# Fitting an antibody to a SUF system Fe-S cluster assembly regulator

This site on the SUF system Fe-S cluster assembly regulator, from unclassified Gammaproteobacteria, mixes charged side chains and glutamines with a patch of leucine and aromatic rings. A binder must cover the oily surface while compensating nearby polar groups for the water they lose. Here the binder is an antibody Fv. All structures and binding effects come from computation rather than measurement.

Target sequence: MLRISKLTDYATLIMSHLAADPERLESAAVIADALHLGLPTVSKLLKLLADAGLVTSARGSDGGYRLARSPAQITLSDVIAAIDGDLALTICCEGDKLCSLNMTCTIQDNWKVINHMVQDLLAQFTVKDMTSPLRSKSWLYGK

Starting antibody: VH: EVQLVESGGGLVQPGGSLRLSCAASGFSLLLYSIHWVRQAPGKGLEWVAAIRAILDDIYYADSVKGRFTISADTSKNTAYLQMNSLRAEDTAVYYCSRRKPNTPLDVWGQGTLVTVSS VL: DIQMTQSPSSLSASVGDRVTITCRASQDIGDSLAWYQQKPGKAPKLLIYSADNLESGVPSRFSGSRSGTDFTLTISSLQPEDFATYYCQQYYDLPFTFGQGTKVEIK

This is the structural model for those sequences.
Amino acid sequence: MLRISKLTDYATLIMSHLAADPERLESAAVIADALHLGLPTVSKLLKLLADAGLVTSARGSDGGYRLARSPAQITLSDVIAAIDGDLALTICCEGDKLCSLNMTCTIQDNWKVINHMVQDLLAQFTVKDMTSPLRSKSWLYGK
Amino acid sequence: EVQLVESGGGLVQPGGSLRLSCAASGFSLLLYSIHWVRQAPGKGLEWVAAIRAILDDIYYADSVKGRFTISADTSKNTAYLQMNSLRAEDTAVYYCSRRKPNTPLDVWGQGTLVTVSS
Amino acid sequence: DIQMTQSPSSLSASVGDRVTITCRASQDIGDSLAWYQQKPGKAPKLLIYSADNLESGVPSRFSGSRSGTDFTLTISSLQPEDFATYYCQQYYDLPFTFGQGTKVEIK
Repeated sequence: MLRISKLTDYATLIMSHLAADPERLESAAVIADALHLGLPTVSKLLKLLADAGLVTSARGSDGGYRLARSPAQITLSDVIAAIDGDLALTICCEGDKLCSLNMTCTIQDNWKVINHMVQDLLAQFTVKDMTSPLRSKSWLYGK
Repeated sequence: EVQLVESGGGLVQPGGSLRLSCAASGFSLLLYSIHWVRQAPGKGLEWVAAIRAILDDIYYADSVKGRFTISADTSKNTAYLQMNSLRAEDTAVYYCSRRKPNTPLDVWGQGTLVTVSS
Repeated sequence: DIQMTQSPSSLSASVGDRVTITCRASQDIGDSLAWYQQKPGKAPKLLIYSADNLESGVPSRFSGSRSGTDFTLTISSLQPEDFATYYCQQYYDLPFTFGQGTKVEIK
């Protein structure tokens, strides 16, 4: 089953929360309380997001975290990569050196194409988009 | 092969209308936003309009709001720029280009010339 | 709107020279800045994204850097094919805006 991790889901909640007031610094404790998540989990996720350059931090009594870029410039692919690494639907999509059957199976090349399309789709949606209901219209429903 | 091809440019009188097309191949308009950028003869680059078809997000530069309409037909993998009430200052080569939300404009068409003159 | 002030407007250089072009943003844009090369009669070509990342297929003699709101494109050893006009562009917020361009000419 194709599924994003629970930690990626929580990271998306953190990013959506910070997107509501992008210039305000908030502590991990305040974020954890607002989202009803454990402080150790929020602290871990904020560190991963900071390491990926998606949030910035400041020290001190007025310190905290905020988005490092506009919410409209941070994609779901960025968040997934920061928490779970690059999307790979099969072992052959995790890198050429991991797939010993790659040169003998054309089905694996087709899976790489499909994997790229899924990555591109997830790269269309931003943290800003996730702060309100998505408005997919004519193309999704044939109208 | 990723490609964008503009068409529909030409000579038009002030107050006239033209519709530009931007045909995409090698990628889907559902996966990239389409941007129009223009360049007046001997001048720099000016961003004009954008559409993100997957969410029907549409944006215009102030200089063209109310006169230009951007749209996309995802079944034809083509974006359009309807230009109405054209003025002499709209004379330019019009490029279409694409981007993801976290990247700049990476692939450009070759442009189509629009000349607005009496 | 975010203004991009690019300098110089033109420069003359010889093959092998080190060329530096600067661009200043009127506000903080983070690293959301791109550099383009444009040859006469051609569309712009992306060189640098995110201020300092080289686009695939672009020669390593091109580099970008950032200091606050000041951005620099450097060509370490100018080649004959590098004579062109260069533009910076911010993609931090709409409307996207470009510098006025720098024409690099043969001395």

Numbering is sequential along each chain. Antibody residues are marked heavy or light, and all others belong to the target. Each round edits the parent, the best design so far, and is compared with it.

## The helix around target Asp120 and the loop around target Gln73

Round 1 puts phenylalanine in place of heavy Leu31, arginine in place of both heavy Tyr32 and heavy Asp56, and alanine in place of heavy Pro101. The variant ranks worse and is dropped. In the parent, heavy Leu31 rests against target Asp120, heavy Tyr32 grazes Gln124, heavy Asp56 meets Lys137, and heavy Pro101 covers Gln124 and Thr126. The variant cannot be placed reliably, and no single edit can be blamed.

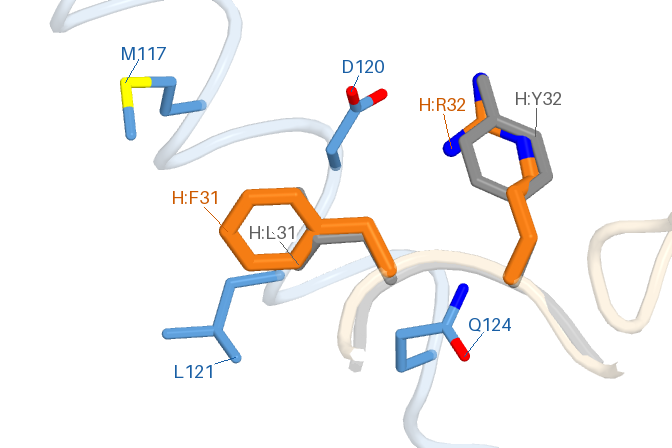
Phenylalanine in place of heavy Leu31 and arginine in place of heavy Tyr32, with old side chains gray, new ones orange, and target residues including Asp120 and Gln124 blue. Here and below, any dashes link polar atoms that lie close in one sampled model; the text follows the consensus of the predictions, so the two can differ.

Round 2 tries glutamine in place of heavy Lys100 and threonine in place of light Ser32. Predicted binding is stronger, and both edits are kept. The lysine's salt bridge to target Asp120 gives way to hydrogen bonding with that residue's side chain and backbone. Light position 32 trades a hydrogen bond to Gln73 for packing against Arg69. Either the neutral amide or threonine's extra methyl group could account for the gain.

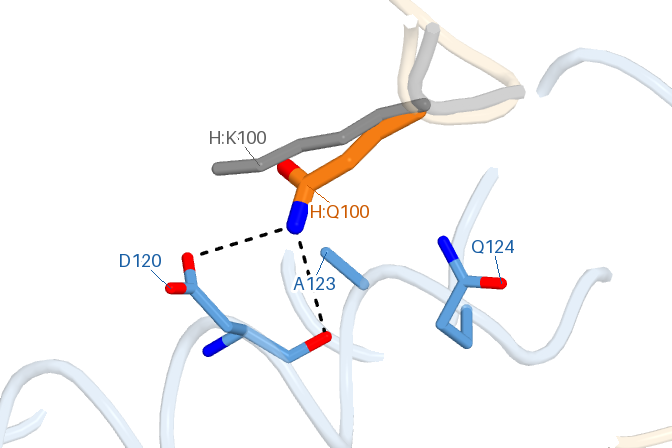
Glutamine in place of heavy Lys100, beside target Asp120, Ala123 and Gln124.

Round 3, serine in place of light Tyr91, leaves the ranking about level, so tyrosine stays. Both residues bond to target Gln73 through their backbone, which may explain why the ring is dispensable.

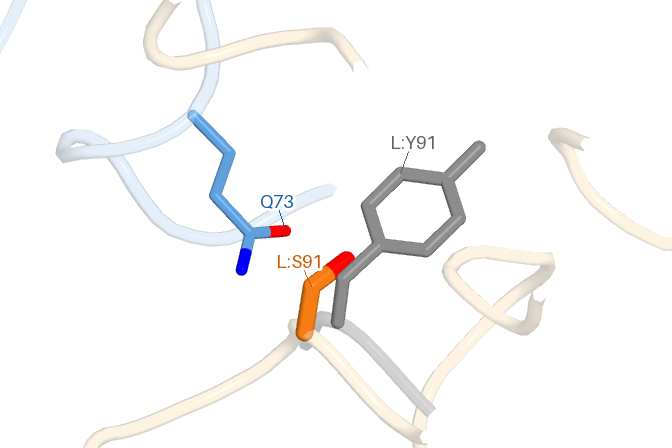
Serine in place of light Tyr91, beside target Gln73.

## The heavy loops around target Gln124

Round 4 combines valine in place of heavy Ile54, glycine in place of heavy Asn102, glutamate in place of light Asp31, and alanine in place of light Thr32. The predicted effect is negative, and the parent stands. There, heavy Ile54 lies against target Gln124, Phe125 and Trp139, heavy Asn102 meets Thr75 and Asp78, and both light residues border Arg69. Trimming side chains might loosen this fit, but the new contacts are too uncertain to tell.

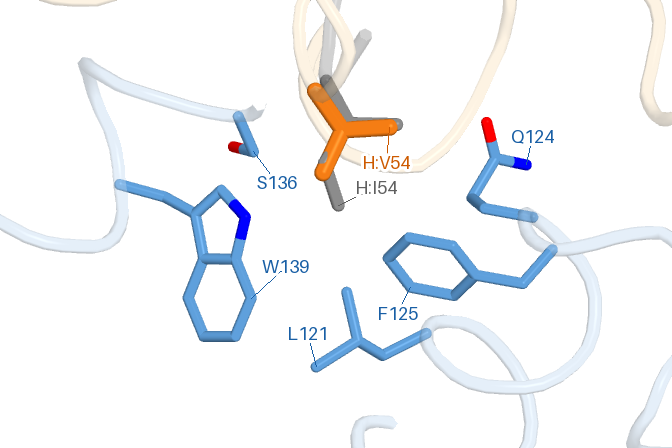
Valine in place of heavy Ile54, near target Gln124, Phe125 and Trp139.

Round 5 introduces tyrosine in place of both heavy Leu31 and heavy Gln100, lysine in place of heavy Arg52, and histidine in place of light Asp93. It ranks far worse and is discarded. The parent's heavy Arg52 forms a salt bridge with target Asp129 and a hydrogen bond to the Gln124 backbone. Both tyrosines replace neighbours of Asp120, while light Asp93 only brushes Gln73. No dependable arrangement emerges, so crowding and lost polar bonds both remain possible causes.

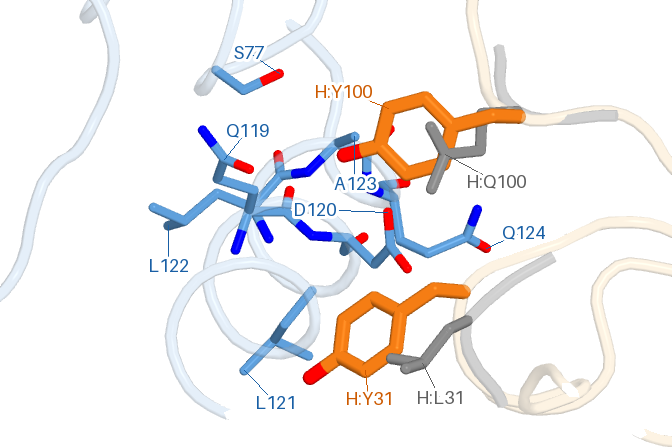
Tyrosine in place of heavy Leu31 and heavy Gln100, overlaid on the parent's pose near target Asp120 and Gln124.

Round 6 puts phenylalanine in place of heavy Tyr32 and valine in place of heavy Ile54. Predicted binding is essentially unchanged, and neither is kept. The ring still skims target Asp120 and Gln124. Valine, branched like isoleucine, preserves the packing and the backbone hydrogen bond to Trp139, so it is unlikely to explain round 4 alone.

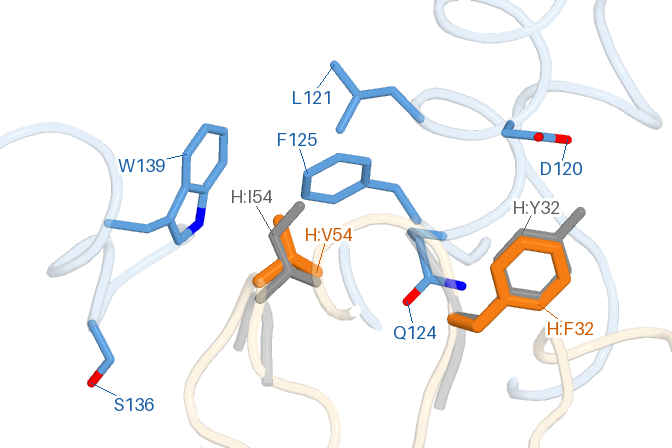
Valine in place of heavy Ile54 and phenylalanine in place of heavy Tyr32, near target Asp120, Phe125 and Trp139.

Round 7 pairs lysine in place of heavy Arg52 with arginine in place of heavy Gln100. This is computed to be highly unfavorable, and the parent remains. The original residues bond to target Asp129, Gln124 and Asp120, while their replacements cannot be located with confidence. Lysine keeps the charge but lacks arginine's broad, flat hydrogen-bonding group, a possible cause that this pairing cannot isolate.

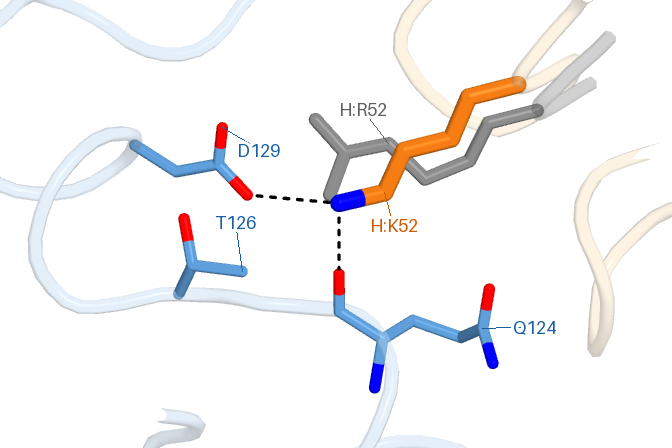
Lysine in place of heavy Arg52, near target Gln124, Thr126 and Asp129.

Round 8, with serine in place of heavy Leu30 and tyrosine in place of heavy Arg52, is far inferior by the score and is set aside. It removes both a nonpolar neighbour of target Trp139 and the positive charge facing Asp129. Either loss could matter, and the modelled complex is unreliable.

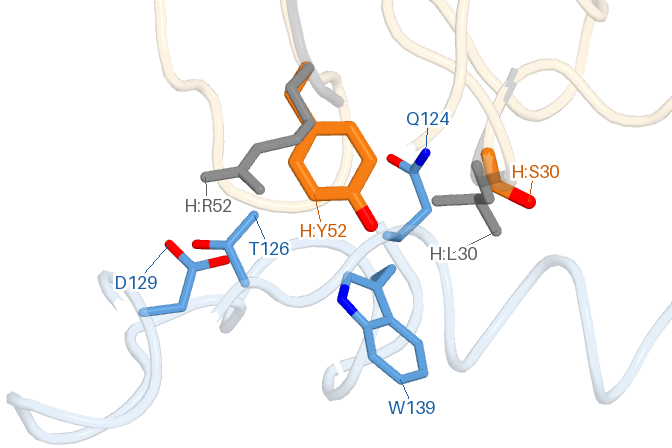
Tyrosine in place of heavy Arg52 and serine in place of heavy Leu30, overlaid on the parent's pose near target Asp129 and Trp139.

## From target Arg69 to the aromatic patch

Round 9 tests glycine in place of heavy Asn102 alone. It ranks better and becomes the parent. Asparagine's contacts with target Thr75 and Asp78 give way to hydrogen bonds from the glycine backbone to Arg69 and Gln73. Heavy Arg99 and light Thr32 also reach Gln73, and light Asp28 pairs with Arg66, although heavy Pro101 leaves Thr75. Glycine's small size and flexibility plausibly let the loop settle differently. Round 4's loss therefore seems to lie in its light edits or in the combination.

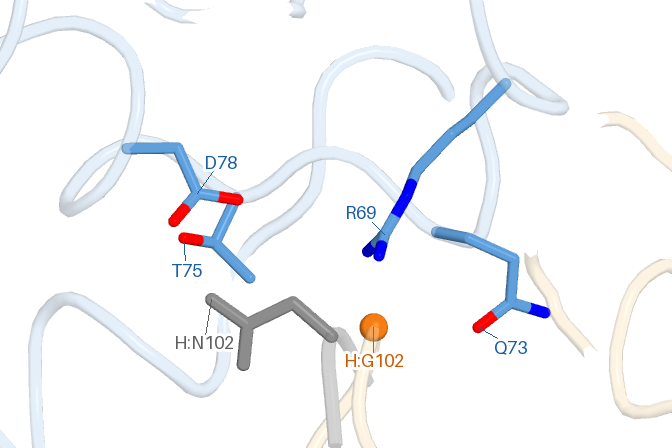
Glycine in place of heavy Asn102, with target Arg69, Gln73, Thr75 and Asp78.

Round 10 brings alanine in place of heavy Arg52, tryptophan in place of heavy Ile54, threonine in place of heavy Leu55, and glutamate in place of light Asp28. Predicted binding is much weaker, and none is retained. Alanine cannot supply the salt bridge to target Asp129, the next two edits alter residues lying against Phe125, and glutamate lengthens Arg66's partner. Without a trustworthy structure, their effects remain conjecture.

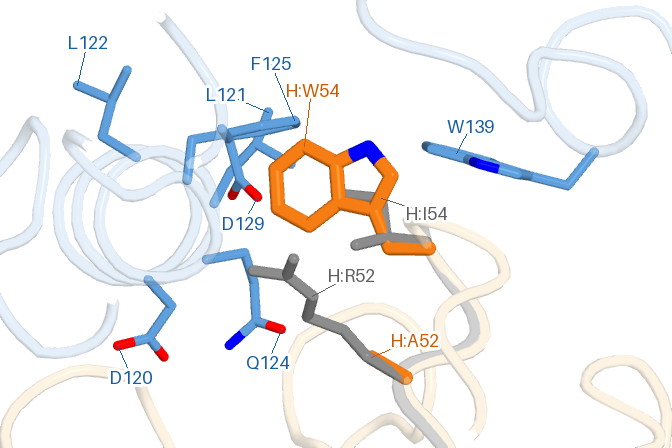
Tryptophan in place of heavy Ile54 and alanine in place of heavy Arg52, overlaid on the parent's pose near target Phe125, Asp129 and Trp139.

## CDR-H1 and CDR-H2 along the helix

Round 11 puts tyrosine in place of heavy Leu31. The predicted effect is negative, so leucine stays. Both touch target Asp120 and Leu121 and bond through their backbone to Gln124, so the contacts do not explain the difference. An aromatic ring may be too bulky here, which would also fit rounds 1 and 5.

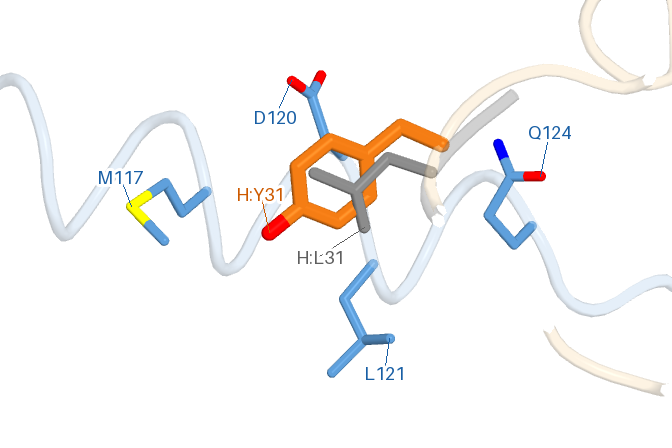
Tyrosine in place of heavy Leu31, near target Asp120, Leu121 and Gln124.

Round 12 uses threonine in place of both heavy Ser28 and heavy Leu31, asparagine in place of heavy Ser33, and proline in place of heavy Leu105. The result is superior by the score, and all four carry forward. Asparagine hydrogen-bonds to target Gln124, which the shorter serine scarcely reaches, and heavy Thr31 preserves leucine's contacts. Heavy Tyr32 now bonds to Asp120, and heavy Arg52 settles against Gln124. Heavy positions 28 and 105 make no lasting target contact. The new amide is an appealing explanation, but this round does not isolate it.

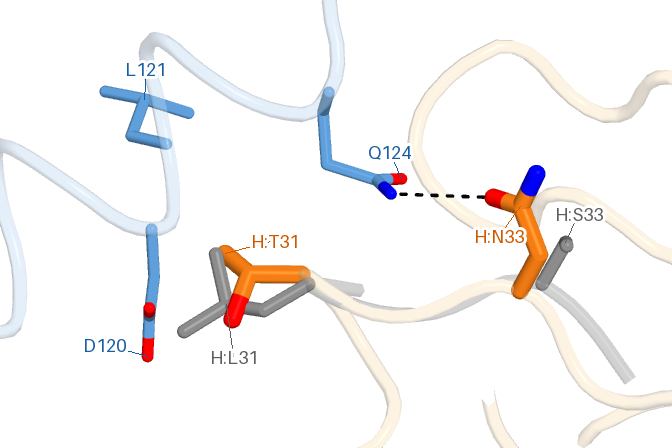
Threonine in place of heavy Leu31 and asparagine in place of heavy Ser33, near target Asp120, Leu121 and Gln124.

Round 13, histidine in place of heavy Arg52, ranks far worse and is dropped. No credible placement results. Shorter and mostly neutral, histidine probably cannot span target Gln124 and Asp129 as arginine does. This lone edit suggests that losing arginine also contributes to the large losses in rounds 5, 7, 8 and 10.

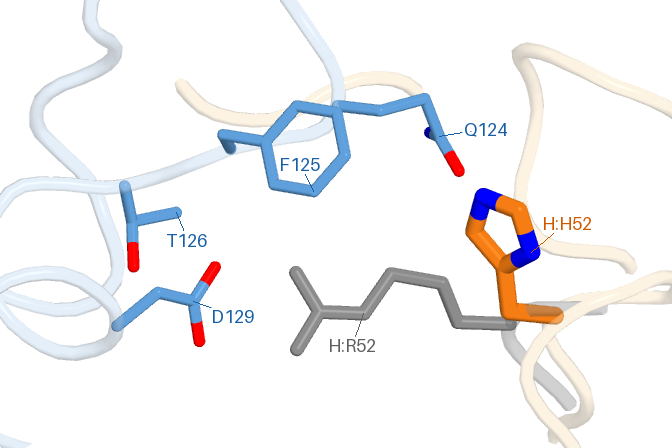
Histidine in place of heavy Arg52, overlaid on the parent's pose near target Gln124 and Asp129.

## The light loops and CDR-H1

Round 14 tries glutamate in place of light Gly30. The predicted effect is roughly neutral, and glycine remains. Where glycine grazes target Ala68, glutamate lies against Arg69 and Ser70 and bonds to the Ser70 backbone. However, heavy Arg99 and heavy Gly102 lose their bonds to Gln73, and light Thr32 leaves Arg69. The gains and losses may cancel.

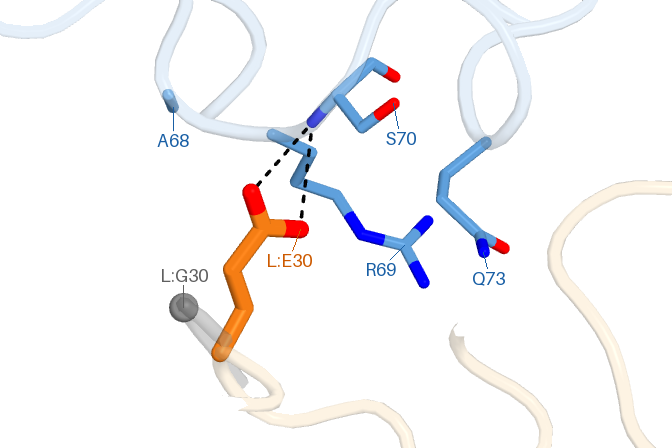
Glutamate in place of light Gly30, with target Ala68, Arg69, Ser70 and Gln73.

Round 15 puts isoleucine in place of heavy Leu29. It ranks about the same and is not adopted. Neither of these similar nonpolar residues holds a steady contact with the target.

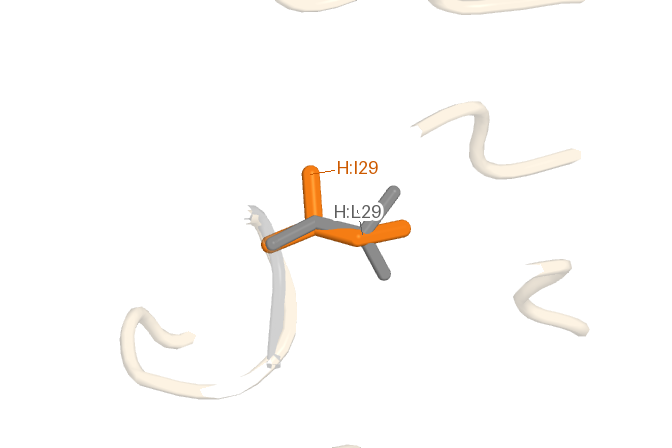
Isoleucine in place of heavy Leu29, with no target residue near enough to draw.

Round 16 combines phenylalanine in place of heavy Tyr32 with arginine in place of light Tyr91. The pair is computed to be unfavorable, and the parent stands. Phenylalanine still touches target Asp120 but lacks the hydroxyl for the hydrogen bond, which the parent of round 6 does not have. Arginine loses the backbone bond to Gln73 and brings positive charge near Arg69. Heavy Gly102 and light Asp31 lose their bonds to Arg69, as does heavy Arg99 to Gln73. Repulsion, the missing hydroxyl or both could be responsible.

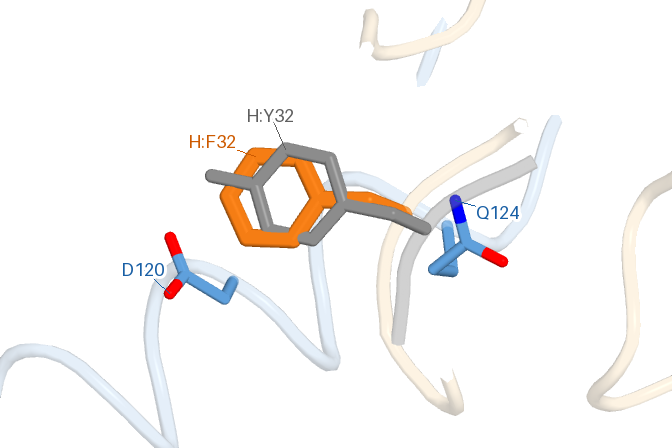
Phenylalanine in place of heavy Tyr32, beside target Asp120 and Gln124.

Round 17 tests leucine in place of heavy Asn33. Predicted binding is far weaker, so asparagine stays. Leucine is similar in size, but its side chain cannot hydrogen-bond and only brushes target Gln124. This position appears to need a polar partner for the glutamine.

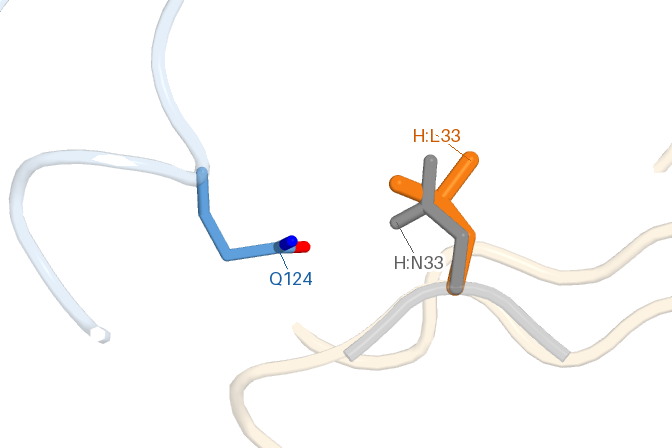
Leucine in place of heavy Asn33, beside target Gln124.

## The whole interface

The best design is the parent from round 12, which also carries the edits of rounds 2 and 9. It ranks far better than the start, and its interface is predicted with moderate confidence.

Final antibody: VH: EVQLVESGGGLVQPGGSLRLSCAASGFTLLTYNIHWVRQAPGKGLEWVAAIRAILDDIYYADSVKGRFTISADTSKNTAYLQMNSLRAEDTAVYYCSRRQPGTPPDVWGQGTLVTVSS VL: DIQMTQSPSSLSASVGDRVTITCRASQDIGDTLAWYQQKPGKAPKLLIYSADNLESGVPSRFSGSRSGTDFTLTISSLQPEDFATYYCQQYYDLPFTFGQGTKVEIK

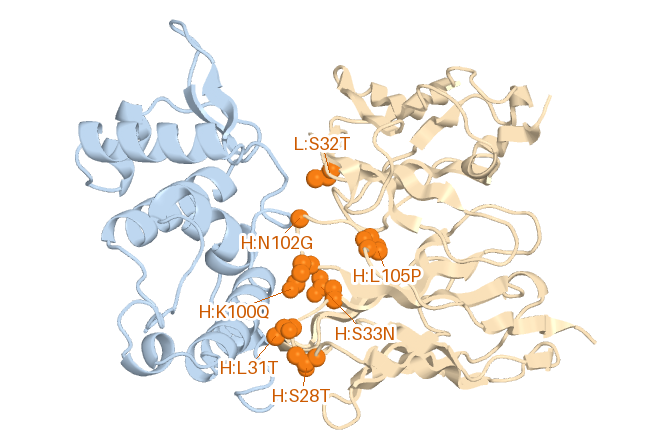
The final complex, with the target pale blue, the antibody pale orange, and side chains that differ from the start as orange spheres.

The predictions favor a binder that surrounds target Gln124 with polar partners. The clearest are heavy Arg52, which also reaches Asp129, and heavy Asn33. Glycine is favored at heavy 102, where the backbone meets Arg69 and Gln73. Heavy Gln100 and heavy Thr31 along the helix, and light Thr32 beside Arg69, are supported only as parts of combined edits. A branched nonpolar residue at heavy 54 suits Phe125 and Trp139, and heavy Tyr32 offers Asp120 a hydroxyl.

The predictions disfavor replacing heavy Arg52, putting leucine at heavy 33, or adding an aromatic ring at heavy 31. Less certainly, they also argue against positive charge at light 91, close to target Arg69.